The target is the eukaryotic 60S ribosomal protein L27.

Target sequence: MVKFLKPNKAVVLLQGRFAGRKAVIVRSFDDGTRDRPYGHCLVAGIAKYPKKVIRKDSAKKTAKKSRVKAFIKLVNYNHIMPTRYTLDVDLKDVVSPDVLQSRDKKVTAAKETKKKLEERFKTGKNRWFFSKLRF

Starting nanobody, numbered sequentially: QVQLAETGGGLVQPGGARTLSCAASESILFAFKLGWYRQAPGKPRELVAEIIGFGITNYGDSLKGRFTISRDNAANTVNLQMNNLAPEDTALYYCNAVYLEDNKLVSYWGQGTQVTVSS

Modelled complex:
């Protein structure tokens, strides 16, 4: 059982469409579930990162640069890399395994997740999470 | 900066076995990659084994089955079990770990431990 794969832990995805993208664990299934009998977790992550905002940008330009696109996914523990970072944005009320069973629920959950992530980005906190990896 | 220290090298008889261990000064739970490489005199450094994330393992050509990489999270070590050793396995064996620092992947290397398989 991996104790540090808990809600609010920031991770990097290693495989799939969103490989290299940062996400936060919303819920962990260390012992698996019936449909997924292996360690996995529900993550919410950044599909499209916000842009760097500078002081001379207009309010309109700053708002445009601050946009985030979010994704929600179940991921195998073998396909994530935990980091020492955390992101304490409360996503439990808007992101659950149930939303993945319908496109409408998934779209709604992604919209609410995007909203919460954009609010956090605008505070200037968690700057690491909102920057893409560099190689 | 991350320090890596290899132990377990030495002289081994052909057909013998040996376990190499690499102690890391930072938690290996946050390493993107943990690996063992080797370099024989006059040859380029080559991959022996690596762990990506928690469990994806890759091995150098023809080494799978004889060599096994593992991690010991409690001891904070990455280990290489080597079986059925032959003279061609004689080399300096290096521990490698890759960590995420800020937004960059940074590679660290140990000093190496010599394994010599004598006739």
């Amino acid at each position: 059982m991996v104790k540090f794969l808990k809600p609010n832990k920031a991770v990097v995805l290693l495989q799939g469409r969103f490989a290299g993208r940062k996400a936060v664990i919303v819920r962990s299934f260390d012992d698996g579930t019936r449909d997924r009998p292996y360690g996995h977790c529900l993550v919410a992550g950044i599909a499209k990162y916000p842009k760097k905002v500078i002081r001379k940008d207009s309010a309109k330009k700053t708002a445009k640069k601050s946009r985030v696109k979010a994704f929600i996914k179940l991921v195998n523990y073998n396909h994530i890399m935990p980091t020492r970072y955390t992101l304490d944005v409360d996503l439990k009320d808007v992101v659950s395994p149930d939303v993945l069973q319908s496109r409408d629920k998934k779209v709604t959950a992604a919209k609410e997740t995007k909203k919460k992530l954009e609010e956090r980005f605008k505070t200037g906190k968690n700057r690491w999470f909102f920057s893409k990896l560099r190689f | 900066q991350v320090q890596l220290a290899e132990t377990g090298g030495g002289l081994v008889q052909p057909g013998g076995a040996r376990t190499l261990s690499c102690a890391a000064s930072e938690s290996i739970l946050f390493a993107f990659k943990l690996g063992w490489y080797r370099q024989a005199p006059g040859k380029p450094r080559e991959l022996v084994a690596e762990i990506i994330g928690f469990g994806i393992t890759n091995y150098g050509d023809s080494l799978k089955g004889r060599f096994t990489i593992s991690r010991d999270n409690a001891a904070n070590t990455v280990n290489l079990q080597m079986n059925n050793l032959a003279p061609e396995d004689t080399a300096l064996y290096y521990c490698n770990a890759v960590y995420l620092e800020d937004n960059k992947l940074v590679s660290y290397w140990g000093q190496g431990t010599q394994v010599t398989v004598s006739s």

All structures and binding changes described here are a computer model's predictions, not experimental observations.

## Step 1: F30L, L100F

Q: The binder's F30 (CDR1) rests on target F4, T83 and R84, and its L100 (CDR3) on target W128 and L133. How does the F30L, L100F variant fare against the starting design?

A: It is predicted to fare worse, with no reliable bound arrangement. Both positions stay hydrophobic, so shape may matter. The starting design remains the parent sequence.

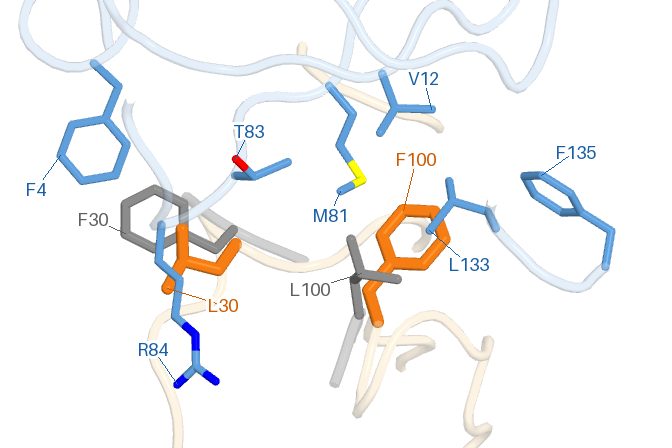
F30L and L100F with target F4, R84 and L133; old side chains are gray, new ones orange and target residues blue. Here and below, any dashes link polar atoms that lie close in one sampled model; a bond that most other predictions lack is treated as absent in the text.

## Step 2: F32Y, G55A, N103I

Q: Binder F32 contacts target V12, L14 and M81, while G55 (CDR2) grazes target N78. Binder N103 hydrogen-bonds to target K22, W128 and the R134 backbone, and touches L133. With F32Y, G55A and N103I, does the binder hold on differently?

A: Yes, it is predicted to hold on better, and this becomes the parent sequence. Y32 trades target V12 for F135, A55 still grazes N78, and binder L100 gains M81. I103 loses the K22 and W128 bonds but keeps the backbone bond and lies against L133 and R134. Added nonpolar contact may help, though no substitution can be credited alone.

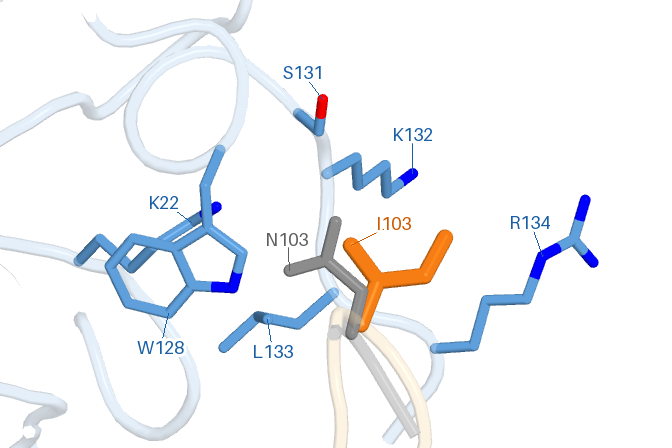
N103I with target K22, W128, L133 and R134.

## Step 3: L100K, I103T, L105Y

Q: In CDR3, L100 touches target M81, L133 and F135, I103 touches L133 and R134, and L105 touches F135. How do L100K, I103T and L105Y affect the favourability of binding?

A: Its predicted value drops sharply, and the model cannot place the binder with confidence. A charge and two hydroxyls probably suit this greasy patch poorly.

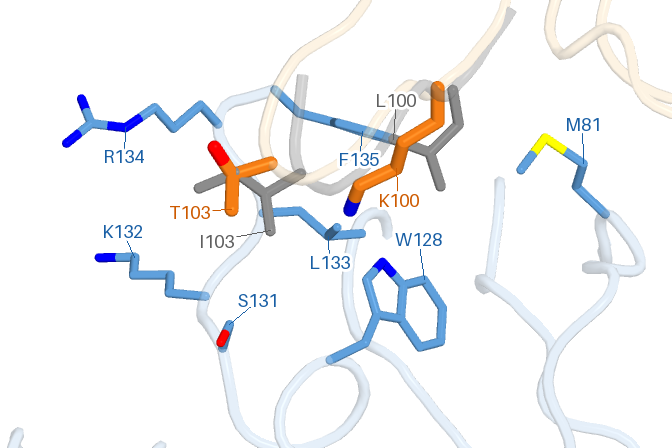
L100K and I103T, overlaid on the parent's pose, with target M81, L133 and F135.

## Step 4: L105V

Q: Binder L105 leans on target F135. True or false: L105V strengthens binding.

A: False; predicted binding gets much weaker, with no dependable pose. Valine is shorter and branches nearer the backbone, so it may fail to reach the ring.

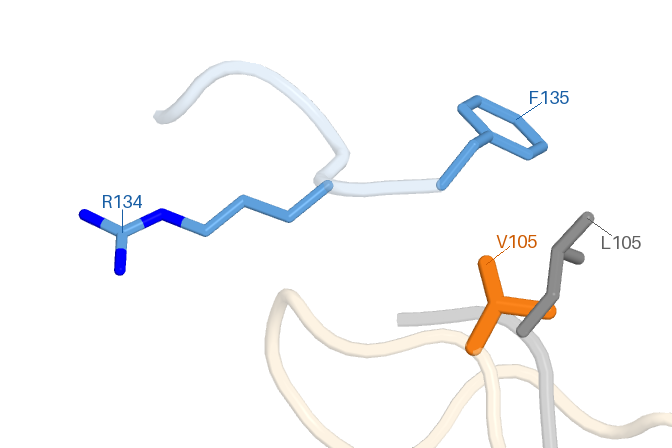
L105V with target R134 and F135.

## Step 5: Y32T

Q: Binder Y32 lies against target L14, M81 and F135. How would you rate Y32T?

A: Very harmful, the model suggests, and no clear pose emerges. Threonine is probably too small to span three hydrophobic side chains.

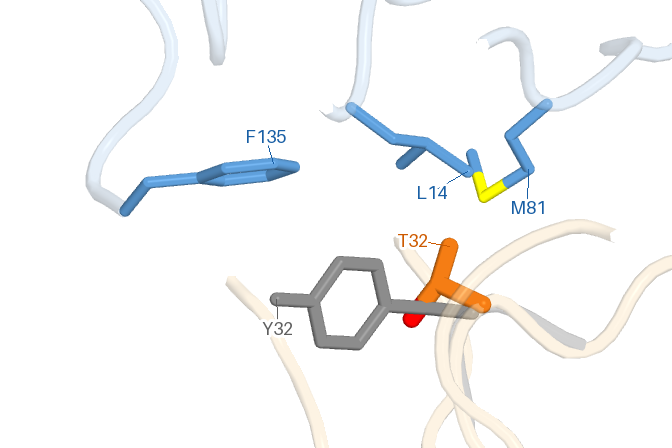
Y32T, overlaid on the parent's pose, with target L14, M81 and F135.

## Step 6: L29Q, F30W, L105P

Q: Binder L29 touches target F4, F30 now covers P82, T83 and R84, and L105 meets F135. With L29Q, F30W and L105P, is binding increased, decreased or unchanged?

A: Greatly decreased in the prediction, and the pose is uncertain. Glutamine adds polarity, tryptophan adds bulk and proline constrains the loop; any could be responsible.

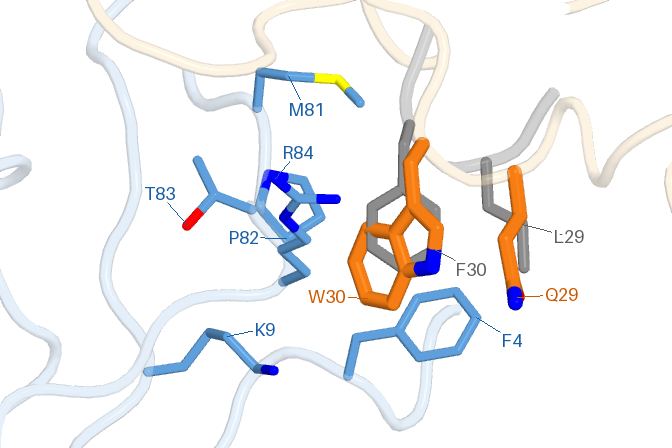
F30W and L29Q with target F4, P82, T83 and R84.

## Step 7: Y32D, F54W

Q: Binder Y32 contacts target L14, M81 and F135, and F54 (CDR2) contacts M1 and P82. How does the Y32D, F54W variant compare with the parent sequence?

A: It is expected to fare far worse and has no convincing pose. Burying aspartate among hydrophobic residues is probably costly, but F54W may contribute.

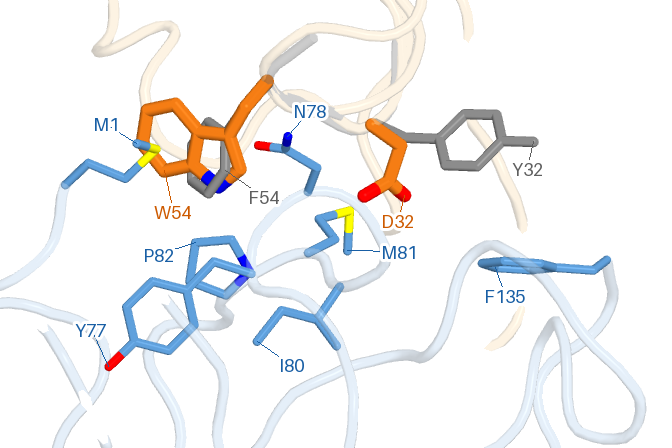
F54W and Y32D, overlaid on the parent's pose, with target M1, M81, P82 and F135.

## Step 8: A31Q

Q: Binder A31 (CDR1) only brushes target M81. If we swap in A31Q, does the grip change?

A: Yes, the modelled grip weakens. Q31 brushes M81 just as lightly, so the contacts do not explain the loss.

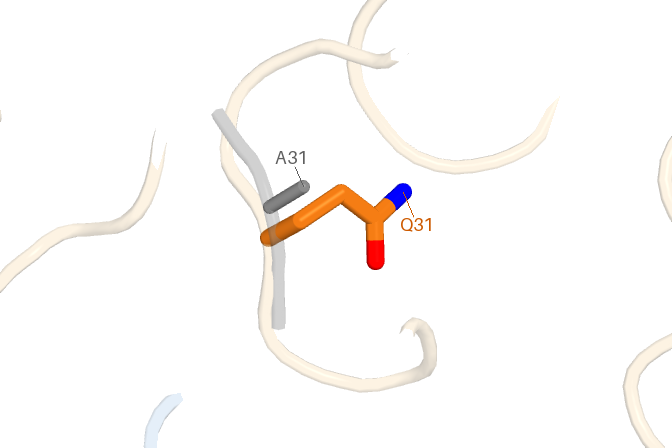
A31Q, with no target residue near enough to draw.

## Step 9: F30I, I56Y, L105V

Q: Binder F30 covers target P82, T83 and R84, I56 (CDR2) touches Q15, and L105 touches F135. What do F30I, I56Y and L105V do to the favourability of binding?

A: It falls steeply in the model, leaving no trustworthy pose. L105V did this alone, so we learn little about the other two.

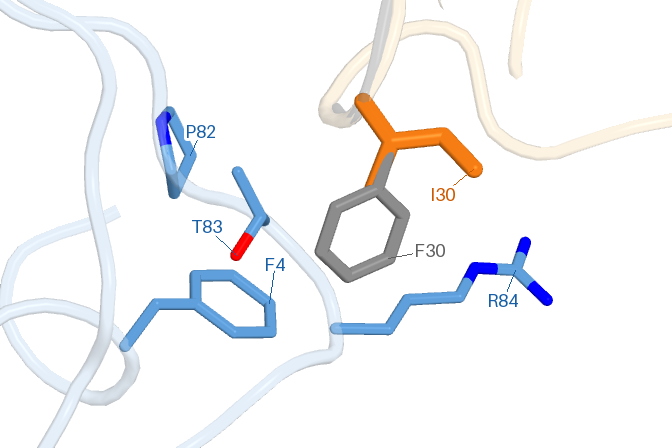
F30I, overlaid on the parent's pose, with target F4, P82, T83 and R84.

## Step 10: Y32F, I52L, I103N

Q: Binder Y32 reaches target L14, M81 and F135, I52 (CDR2) has no consistent partner, and I103 sits on L133 and R134. True or false: Y32F, I52L and I103N together strengthen binding.

A: False; computed binding is much weaker. F32 loses target F135, and L52 just skims L14. N103 regains hydrogen bonds to K22 and W128 but stops packing on L133 and R134. Nonpolar contact seems worth more here than those bonds.

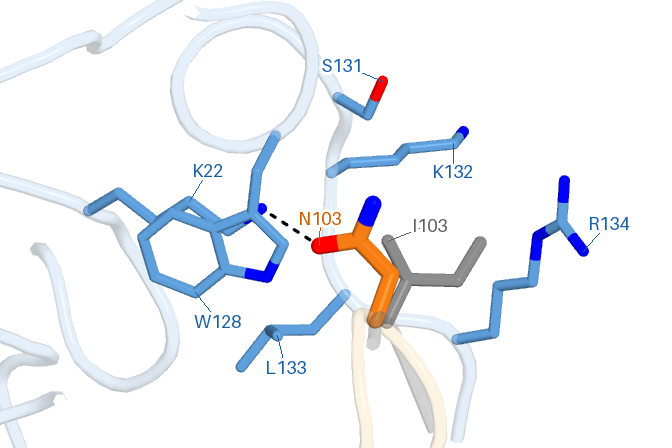
I103N with target K22, W128, L133 and R134.

## Step 11: F30W, Y32F, L105F

Q: Binder F30 meets target P82, T83 and R84, Y32 meets L14, M81 and F135, and L105 meets F135. How would you rate F30W, Y32F and L105F together?

A: Harmful, by prediction. W30 adds target F4 and F105 adds L133, but F32 loses F135, and binder E26 loses its salt bridge to target R84. Those losses may outweigh the gains.

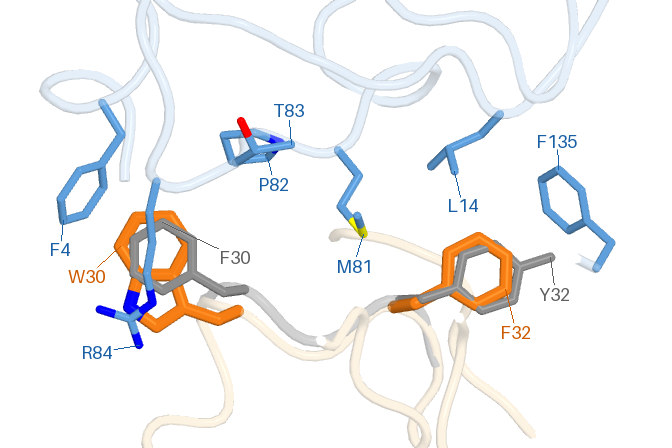
F30W and Y32F with target F4, M81, R84 and F135.

## Step 12: Y32F, L100I, I103N

Q: Binder Y32 and L100 share target M81 and F135, while L100 and I103 share L133. How would you classify binding with Y32F, L100I and I103N?

A: Strongly decreased, the model predicts. F32 and I100 both miss F135. N103 leaves L133 for K22 and W128, and binder D102 shifts its backbone hydrogen bond from target W128 to R134. Suspicion falls on Y32F and I103N, both shared with step 10.

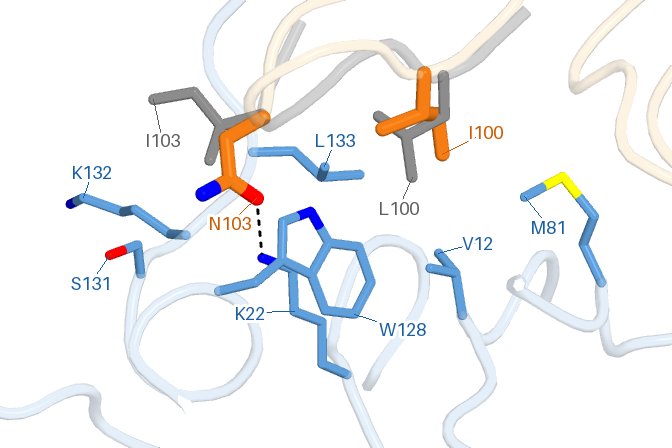
I103N and L100I with target K22, M81, W128 and L133.

## Step 13: L100I

Q: Binder L100 nestles against target M81, L133 and F135. How does L100I fare on its own?

A: It is predicted to fare better and joins the parent sequence. I100 keeps M81 and L133 but loses F135, so the contacts alone do not explain the gain; its branching may fit better. This further implicates the other two substitutions in step 12.

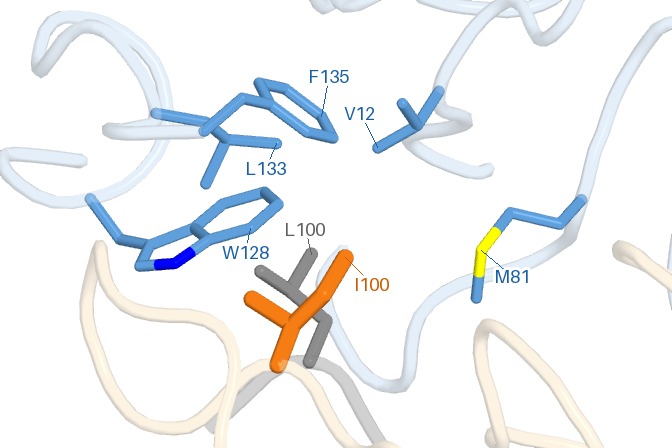
L100I with target M81, L133 and F135.

## Step 14: L29H, Y32R, I103V

Q: Binder L29 touches target F4, Y32 touches L14, M81 and F135, and I103 touches L133 and R134. Do L29H, Y32R and I103V change the binder's hold?

A: Yes, its predicted hold is far weaker, with no settled pose. Arginine in a hydrophobic site is a plausible cause, though the other two also reduce nonpolar surface.

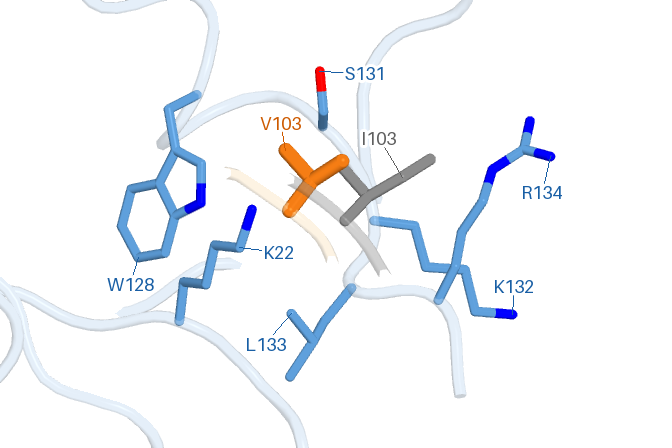
I103V with target W128, L133 and R134.

## Step 15: I56V

Q: Binder I56 now contacts target L14 and Q15. How does I56V affect the favourability of binding?

A: The model has it falling sharply. V56 leaves both partners for target N78, which binder A55 stops touching. Removing one methyl group apparently changes how CDR2 sits.

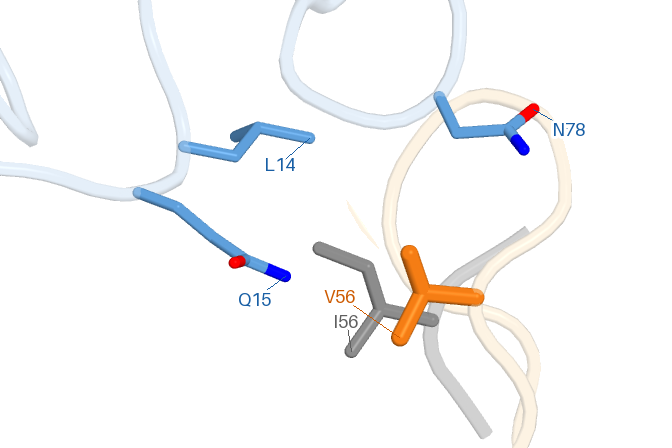
I56V with target L14, Q15 and N78.

## Step 16: F30Y, I100V

Q: Binder F30 covers target P82, T83 and R84, and I100 bridges M81 and L133. True or false: F30Y with I100V strengthens binding.

A: False; predicted binding weakens greatly. Y30 loses P82 and V100 loses L133. Binder Y32, A55 and I56 also lose target F135, N78 and Q15 respectively, suggesting that the whole interface loosens.

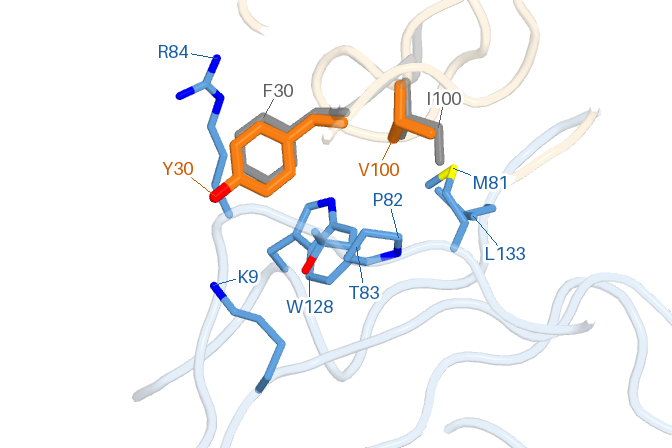
F30Y and I100V with target M81, P82, R84 and L133.

## Step 17: I52L, K104R

Q: Binder I52 grazes target L14, and K104 (CDR3) grazes target R134. How would you rate I52L with K104R?

A: Beneficial, by prediction, and both enter the parent sequence. L52 now packs against L14, while R104 brings a positive charge near the positive R134. The packing is the likelier source of the gain, though the pair is not separated.

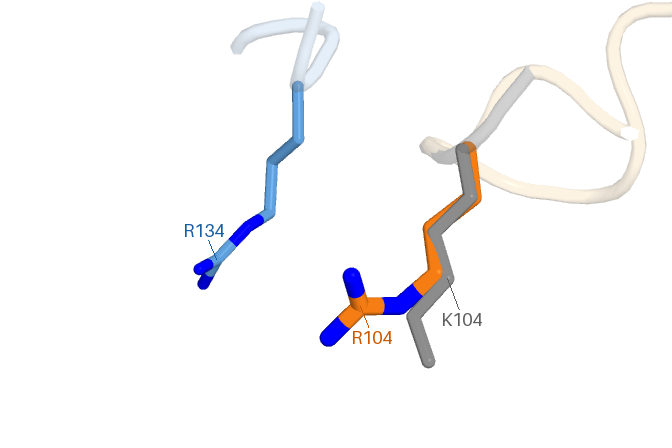
K104R with target R134.

## Step 18: F30E

Q: Binder F30 lies across target F4, P82, T83 and R84. With F30E, is binding increased, decreased or unchanged?

A: Greatly decreased, according to the model. E30 forms a salt bridge with R84 but abandons the other three, and binder I103 loses target L133. One charge pair apparently cannot replace the ring's broad contact.

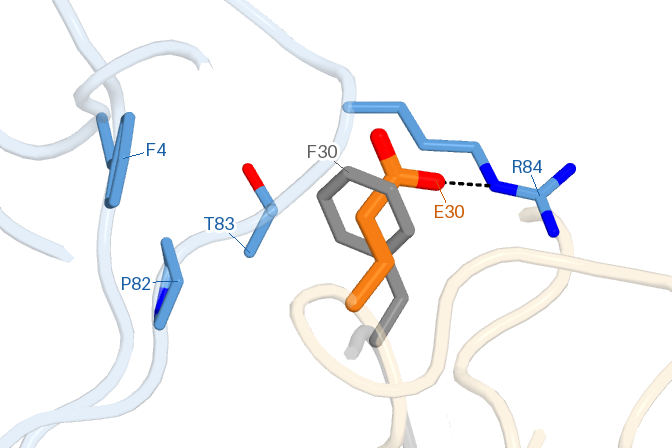
F30E with target F4, P82, T83 and R84.

## The resulting design

The best design comes from step 17 and carries F32Y, I52L, G55A, L100I, N103I and K104R. It has a confidently modelled interface and is predicted to bind far better than the start.

Final sequence: QVQLAETGGGLVQPGGARTLSCAASESILFAYKLGWYRQAPGKPRELVAEILGFAITNYGDSLKGRFTISRDNAANTVNLQMNNLAPEDTALYYCNAVYIEDIRLVSYWGQGTQVTVSS

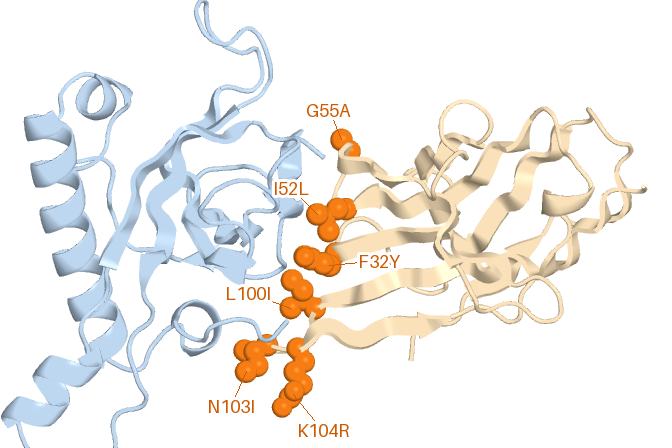
The final complex, with the target pale blue, the binder pale orange and side chains changed from the start as orange spheres.

## What this target wants

The predictions favor closely fitted hydrophobic side chains on all three loops. In CDR1, they favor L29 against target M1 and F4, F30 across F4 and P82 to R84, a small A31, and Y32 spanning L14, M81 and F135. In CDR2, the favored design sets L52 on target L14, F54 on M1 and P82, A55 on N78 and I56 on Q15. In CDR3, it uses I100 on target M81 and L133, I103 on L133 and R134, and L105 on F135, with backbone hydrogen bonds from binder D102 to W128 and I103 to R134.

The predictions argue against shortening binder positions 32, 56 or 105, and against trading nonpolar contact for a salt bridge or side-chain hydrogen bonds. Every variant with a charge at 30, 32 or 100 is predicted to bind far worse, although only F30E tests this alone.